Our target is a DUF2141 domain-containing protein from Bacteroidota: MKTTIFTAFLLCTSVMARAQQAKLSINVTNVEPGKGTVILNIYDKKEDFLKKVFLSKTLKADDSNLTFVIELPRKGIYAITVFQDKDDNKKLKQDWFGIPQEPVGYGNNFKPSAKPGFKDCSIRVDRDHVIQTIKLY

We start from a helical minibinder of 90 residues: NSERERRAERPVRVRKVKERLMRRSHERVRGNPELFEALSDLFFMVFVAQSEGEISEDDADELRRLVRRVAELDPSLREDAEELLREVLA

The two are predicted to dock like this:
Amino acid sequence: MKTTIFTAFLLCTSVMARAQQAKLSINVTNVEPGKGTVILNIYDKKEDFLKKVFLSKTLKADDSNLTFVIELPRKGIYAITVFQDKDDNKKLKQDWFGIPQEPVGYGNNFKPSAKPGFKDCSIRVDRDHVIQTIKLY
Amino acid sequence: NSERERRAERPVRVRKVKERLMRRSHERVRGNPELFEALSDLFFMVFVAQSEGEISEDDADELRRLVRRVAELDPSLREDAEELLREVLA
Repeated sequence: MKTTIFTAFLLCTSVMARAQQAKLSINVTNVEPGKGTVILNIYDKKEDFLKKVFLSKTLKADDSNLTFVIELPRKGIYAITVFQDKDDNKKLKQDWFGIPQEPVGYGNNFKPSAKPGFKDCSIRVDRDHVIQTIKLY
Repeated sequence: NSERERRAERPVRVRKVKERLMRRSHERVRGNPELFEALSDLFFMVFVAQSEGEISEDDADELRRLVRRVAELDPSLREDAEELLREVLA
């Protein structure tokens, strides 16, 4: 009896863990082909936004459109930032006001006519596969 | 064609004025978070205007509001802020 209940509990927790997983596909547009790499950063906490990256993916800037496929360990709210790293330093080039000096894009296609915040750039990943297109500025 | 040359040079003129305004602002934003915020909002809007190559009427109105706000917060920056506005809208 205890062994059967323990086994059923482990199977239930394994099924629930996979049900929380999600795939996020981000189509990045307006890339300058042949110039460096495109870096996609994901933040899962407001206090970490633009400070501590949760997940990062990098692709060569080989095309004006790039597709990032990200495996997320859980569904939830994620802020997304994207930039084209032309200087090959793996960091967004900014002036001292924090204004981008390289092409940038944000989740929800937040238009960077104001300083981006976590909520502004967040998407709700509430299904097994979420797809969004993000334009670089 | 003189008009085409002026339009092609606009990004350079905008960047020059923006950089001068930034330099003059550096010490003036210390202890003045309202000025820092107004300048930050202004420069973000200029970034988008430069990226898109044109500006909507609503965004132009917001730029005018931000330039007035900067000039109210620090009159010594008025001339450079107004010049930036003129170059963006040129």

All structures and binding outcomes here are predictions, with no affinity measurements behind them.

The binder's second helix makes most of the contacts. Together with the first helix, it gathers around the target's exposed loop residues Trp96 and Phe97. Further along, the binder's Phe44, Phe47 and Val48 lie against a patch that includes the target's Ile99, Pro100, Pro112 and Tyr137. Salt bridges join the binder's Glu52 and Asp59 to target lysines. This design is our first parent, meaning the best so far, against which a variant is judged.

Does a variant with tryptophan in place of His26, glutamate in place of Phe36 and aspartate in place of Phe44 hold the target more tightly? Seemingly not; its predicted grip loosens greatly. In the parent, His26 meets the target's Trp96, Phe36 meets Phe97, and Phe44 spans the loops around Ile99 and Pro112. The variant finds no reliable placement. Putting charges against nonpolar surfaces is probably costly, though we cannot separate the substitutions.

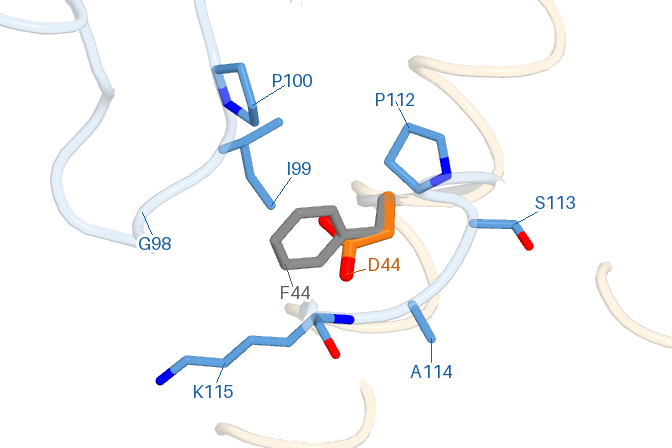
Aspartate in place of Phe44, laid onto the parent's pose near the target's Ile99, Pro100 and Pro112, with the old side chain gray, the new one orange and target residues blue. Throughout, dashed lines are the polar contacts of just the one model drawn; the description keeps to bonds found in a majority of the models.

Does binding survive tryptophan in place of Phe44 intact? Yes, and it is predicted to improve. Like the phenylalanine, the tryptophan touches the target's Ile99, Pro100, Pro112, Ala114, Lys115 and Pro116, although both it and the binder's Val48 lose touch with Ser113. With no new partners, the gain may come from a broader ring covering the same surface more fully; prolines pack well against aromatic faces. This variant becomes the parent.

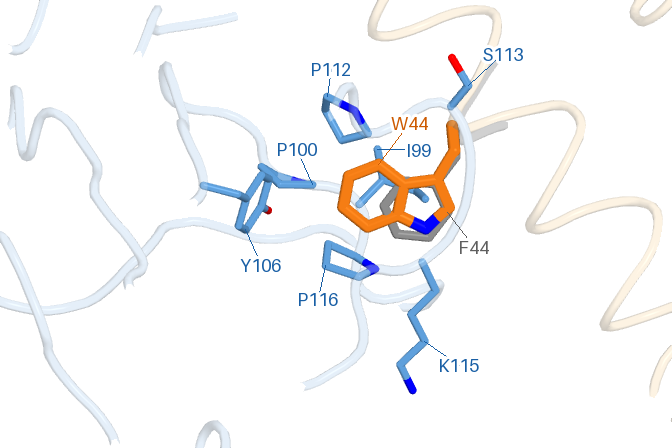
Tryptophan in place of Phe44, among the target's Ile99, Pro100, Pro112 and Pro116.

Suppose we introduce glutamate in place of Lys18, valine in place of Ser40 and glutamine in place of Val48: what happens to binding? Predicted binding decreases sharply. In the parent, Lys18 only grazes the target's Gln101, Ser40 rests on Phe97, and Val48 meets Lys111, Pro112 and Tyr137. A polar amide may suit that last surface poorly, but without a dependable pose the cause stays open.

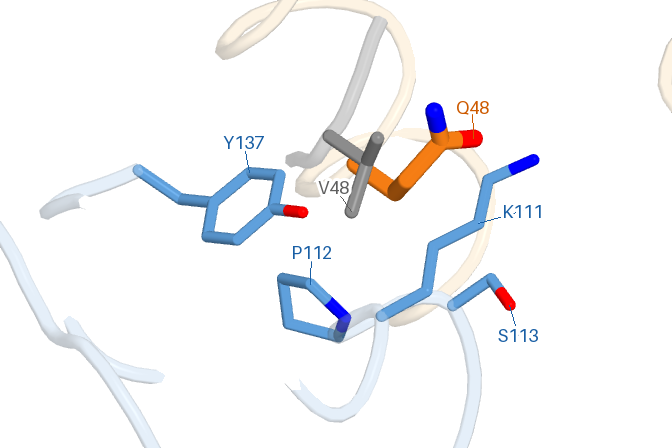
Glutamine in place of Val48, near the target's Lys111, Pro112 and Tyr137.

In what direction, if any, would aspartate in place of Glu52 move binding? Downward, by prediction. The glutamate pairs with the target's Lys111 and Lys135 and leans on Tyr137, while the aspartate keeps only the Lys135 bridge. The charge is the same, so the shorter reach is the likely trouble.

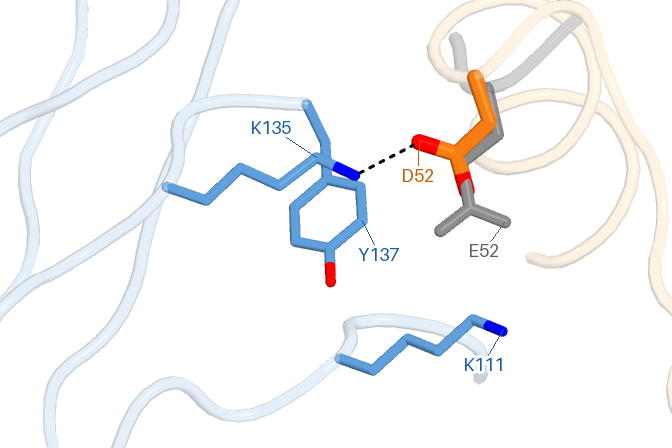
Aspartate in place of Glu52, with the target's Lys111, Lys135 and Tyr137.

Is the hold tighter with arginine in place of His26, glutamine in place of Phe43 and leucine in place of Ser51? Seemingly not; the modelled grip is far looser. The original residues touch the target's Trp96, its Phe97 and Ile99, and its Tyr137, respectively, and the variant has no trustworthy pose. Losing the ring at position 43 may leave a hydrophobic patch uncovered, but the other substitutions could matter as much.

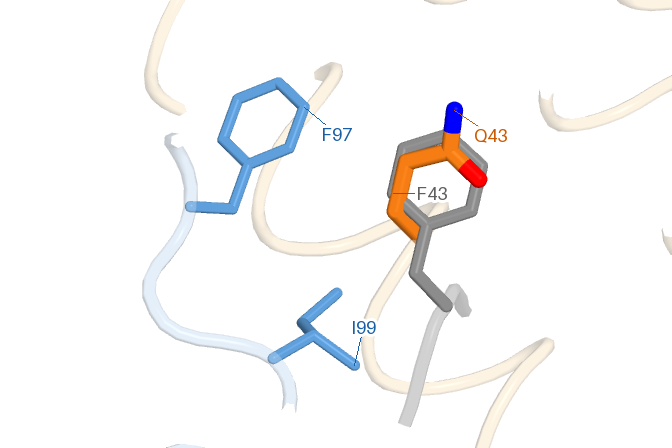
Glutamine in place of Phe43, beside the target's Phe97 and Ile99.

Does binding come through tyrosine in place of Met22, valine in place of His26 and arginine in place of Phe36 intact? No, it is predicted to weaken greatly. All three positions keep their partners around the target's Trp96 and Phe97, and the tyrosine adds a hydrogen bond to the Trp96 backbone. The binder's Val29 gains contact with Phe97 while Ser40 loses it. These small shifts do not explain so large a fall.

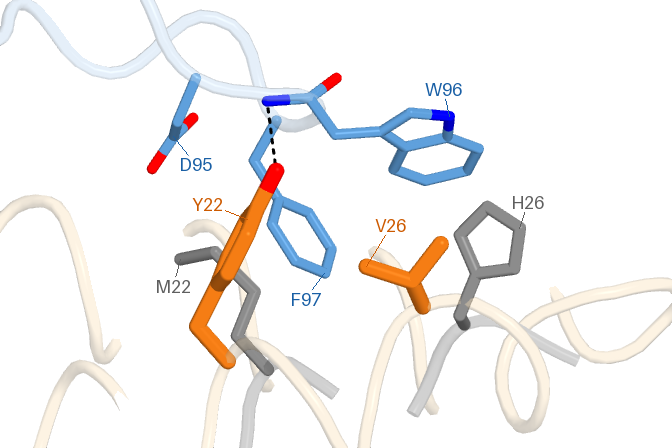
Tyrosine in place of Met22 and valine in place of His26, by the target's Asp95, Trp96 and Phe97.

What happens if we introduce tyrosine in place of His26, arginine in place of Phe47 and tyrosine in place of Val48? Predicted binding increases greatly. Phe47 lies against the target's Ile99, Pro100, Val104, Pro112 and Tyr137; the arginine instead hydrogen-bonds to the backbone of Pro100, Glu102 and Tyr137. Its long chain and branched tip are well suited to reaching separated backbone oxygens.

The binder's Tyr48 keeps the valine's partners and adds the target's Ser113, while Tyr26 stays on Trp96. The binder's Glu52 loses its bridge to Lys111, so that pairing appears dispensable here. We cannot divide the credit among the substitutions, and all three pass into the new parent.

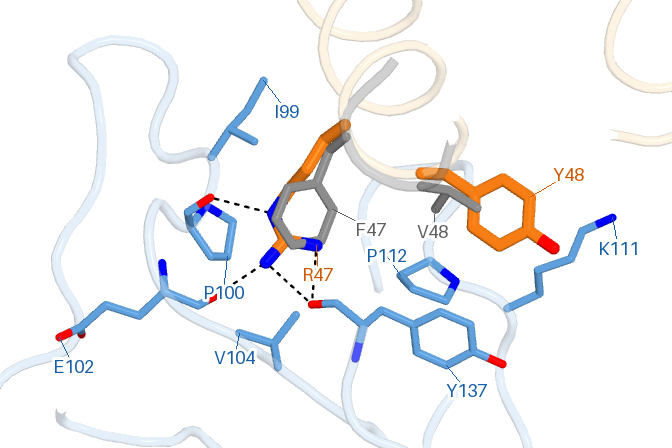
Arginine in place of Phe47 and tyrosine in place of Val48, with the target's Pro100, Glu102, Pro112 and Tyr137.

Which way, if any, would binding move with tyrosine in place of Met22, tryptophan in place of Phe36 and aspartate in place of Glu52? Far downward, the prediction says. The tyrosine adds a hydrogen bond to the target's Trp96, but position 36 loses that residue and keeps only Phe97. The aspartate gives up the Lys135 bridge and merely brushes Lys111 and Tyr137. Having already cost predicted binding on its own, it probably contributes here.

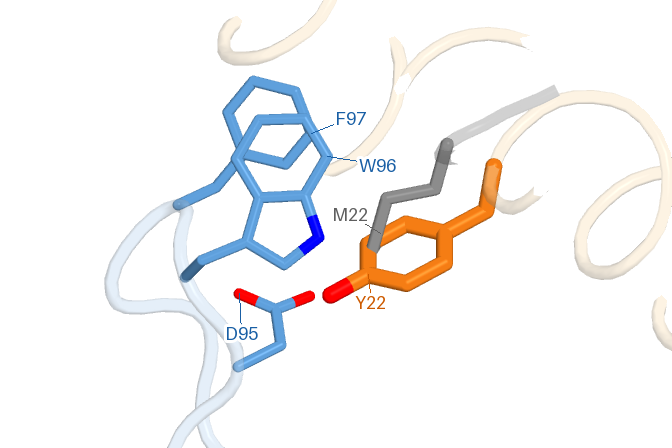
Tyrosine in place of Met22, next to the target's Asp95, Trp96 and Phe97.

Does a variant with leucine in place of Tyr26, glutamine in place of Trp44 and glutamate in place of Asp59 hold on more tightly? Seemingly not; its computed grip slackens a great deal. The glutamine hydrogen-bonds to the backbone of the target's Pro112 but lets go of Pro100 and Pro116. Position 26 still meets Trp96, although the binder's Met22, Val29 and Phe36 no longer do, and position 59 keeps its bridge to Lys111. Thinner packing in both regions may outweigh the new bond.

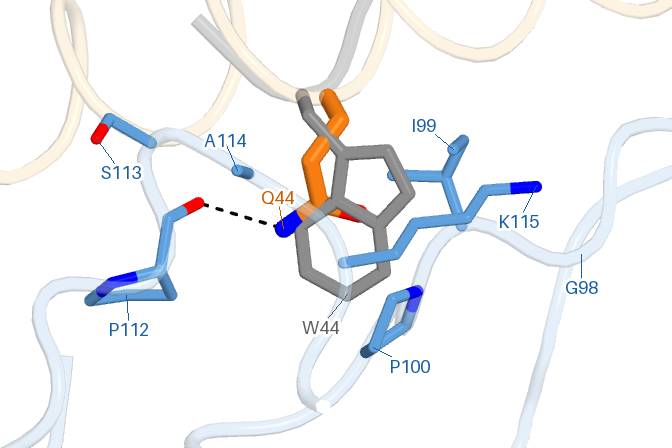
Glutamine in place of Trp44, among the target's Ile99, Pro100, Pro112 and Lys115.

Does binding survive lysine in place of Glu52? No, it weakens sharply in the prediction. Contact with the target's Tyr137 remains, but the bridge to Lys135 is gone, and the binder's Trp44 slips off Pro112. A positive charge near the target's lysines is likely repelled. Taken with the aspartate result, this suggests that both charge and length count here.

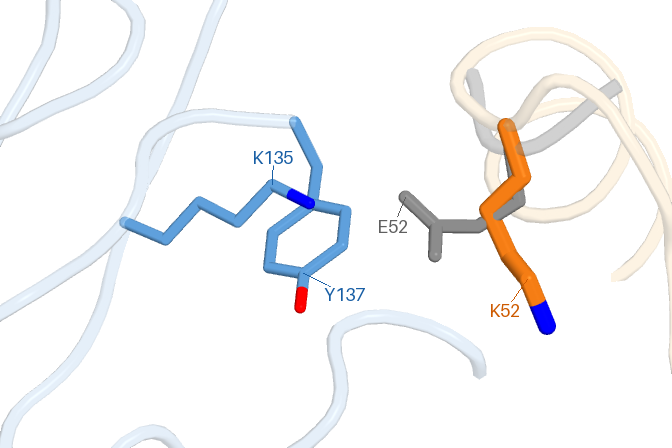
Lysine in place of Glu52, near the target's Lys135 and Tyr137.

Suppose we put methionine in place of Trp44: what does binding do? It is expected to decrease. Methionine keeps most of the tryptophan's partners but misses the target's Pro116, and the binder's Ser40 leaves Phe97. Being hydrophobic is apparently not enough, perhaps because a thin, flexible chain covers less than a broad ring.

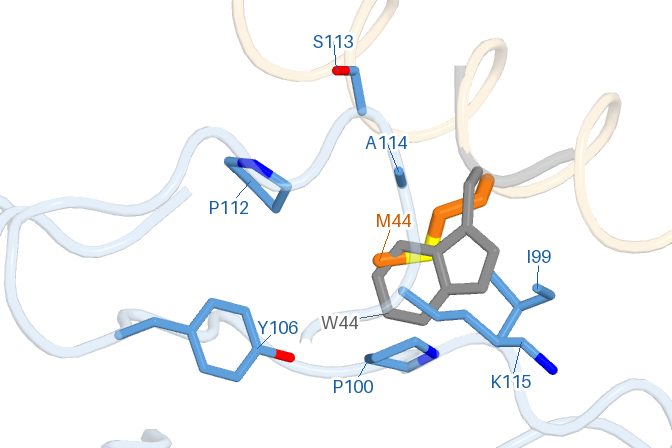
Methionine in place of Trp44, with the target's Ile99, Pro100, Pro112 and Lys115.

In what direction, if any, would aspartate in place of Ser51 shift binding? Steeply downward, as modelled. Both residues touch the target's Tyr137, but in the variant the binder's Glu52 loses its bridge to Lys135 and Tyr48 leaves Ser113. A carboxylate confined against a ring, right beside another acid, may unsettle this edge of the interface.

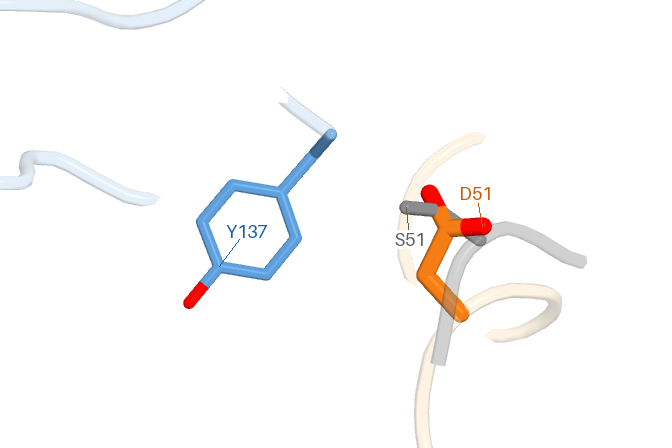
Aspartate in place of Ser51, beside the target's Tyr137.

Is the grip tighter with valine in place of Phe36, asparagine in place of Met45 and tryptophan in place of Arg47? Seemingly not; it is predicted to be much looser. In the parent, Phe36 covers the target's Trp96 and Phe97, Met45 touches Ser113, and Arg47 bonds to the target's backbone. Tryptophan could hardly reproduce those bonds, but the variant settles into no credible pose, and no single substitution can be blamed.

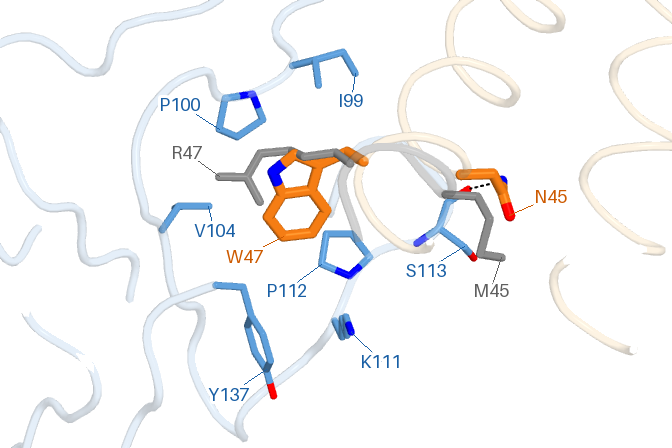
Tryptophan in place of Arg47 and asparagine in place of Met45, near the target's Pro100, Val104, Ser113 and Tyr137.

Is binding left intact by histidine in place of Ser51? No, the prediction is that it weakens. The histidine touches the target's Tyr137 as the serine does, so the contacts offer no explanation. Since aspartate also fares poorly, this spot may prefer something small and uncharged.

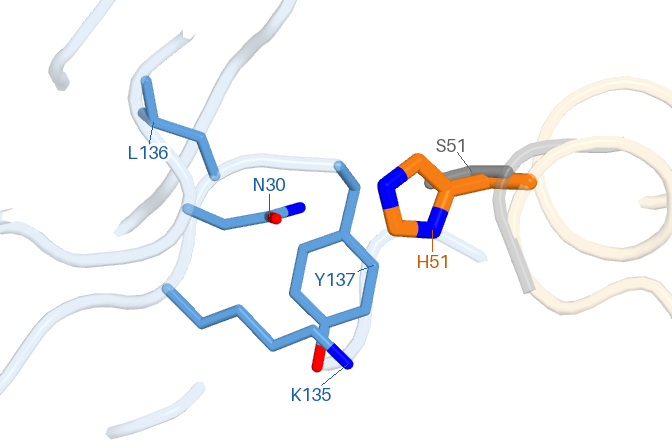
Histidine in place of Ser51, with the target's Asn30, Lys135 and Tyr137.

What happens to binding when we introduce asparagine in place of Arg47? Predicted binding drops steeply. The hydrogen bonds to the backbone of the target's Pro100, Glu102 and Tyr137 vanish, leaving only glancing contact with Ile99, Pro100 and Gln101. Asparagine can donate hydrogen bonds too, but it is presumably too short, and it lacks the charge. This lone substitution shows how much the parent's predicted binding relies on the arginine.

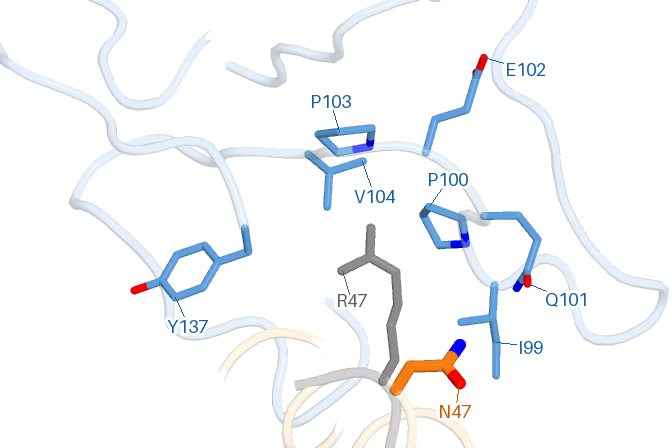
Asparagine in place of Arg47, near the target's Pro100, Gln101, Glu102 and Tyr137.

Where, if anywhere, would leucine in place of Met22, glutamine in place of Ser40 and phenylalanine in place of Met45 take binding? Far downward, by prediction. Each keeps its old partners, and the glutamine adds a hydrogen bond to the backbone of the target's Phe97. Further along, however, the binder's Tyr48 and Glu52 both leave Tyr137, and Glu52 trades Lys135 for Lys111. That rearrangement may be the cost, though we cannot tell which substitution drives it.

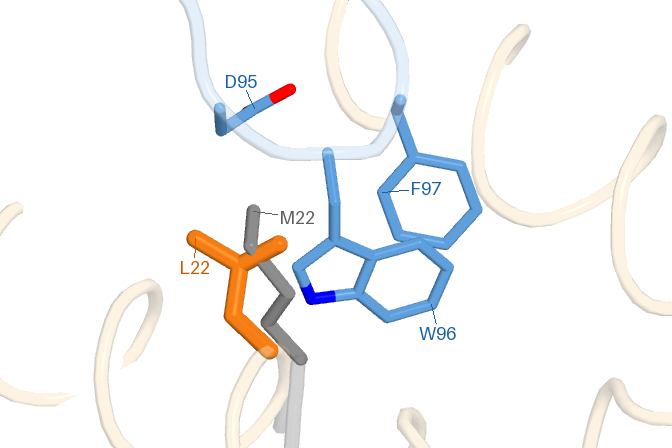
Leucine in place of Met22, by the target's Asp95, Trp96 and Phe97.

Does the variant with tyrosine in place of Trp44 hold on more tightly? Seemingly not; its modelled grip loosens. Tyrosine keeps the other partners but misses the target's Pro112. Like methionine, it seems unable to cover all that the tryptophan spans.

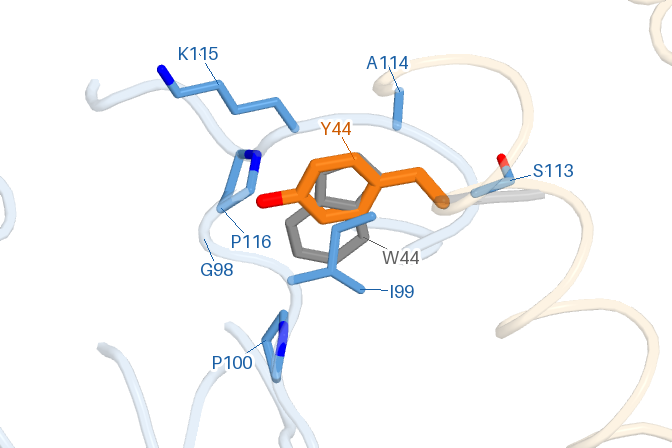
Tyrosine in place of Trp44, among the target's Ile99, Pro100, Lys115 and Pro116.

The best design overall therefore carries tyrosine in place of His26, tryptophan in place of Phe44, arginine in place of Phe47 and tyrosine in place of Val48. It is predicted to bind far better than the starting design, with a confidently modelled interface.

Its sequence is: NSERERRAERPVRVRKVKERLMRRSYERVRGNPELFEALSDLFWMVRYAQSEGEISEDDADELRRLVRRVAELDPSLREDAEELLREVLA

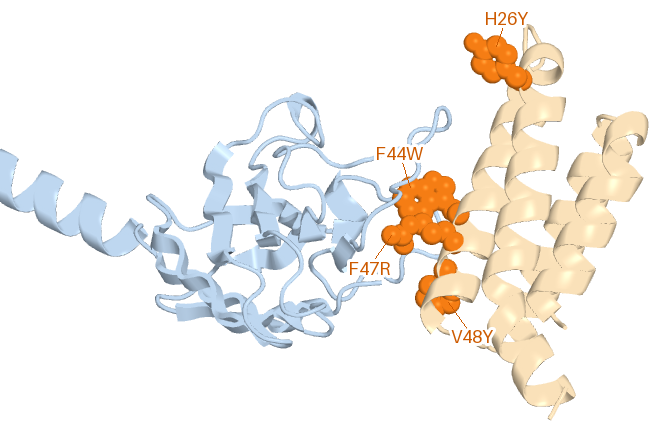
The whole final complex, with the target pale blue, the binder pale orange and the side chains that differ from the start as orange spheres.

So what does this target want from a binder? The predictions favor a broad aromatic at binder position 44, where tryptophan spans the target's Pro100, Pro112 and Pro116, and a long hydrogen-bond donor at 47, where arginine reaches the target's backbone. Beside the target's Tyr137, they favor a small, neutral serine at 51 and a glutamate at 52 that pairs with Lys135. The favored design also has Tyr48 against the target's Pro112 and Tyr137, Asp59 paired with Lys111, and Met22, Tyr26, Phe36 and Phe43 around Trp96 and Phe97, although none of these is tested alone.

The predictions count against smaller side chains at 44, a short one at 47, acid or added bulk at 51, and a shortened or reversed charge at 52. They also caution against trusting an extra hydrogen bond, since several variants gain one and still fare far worse.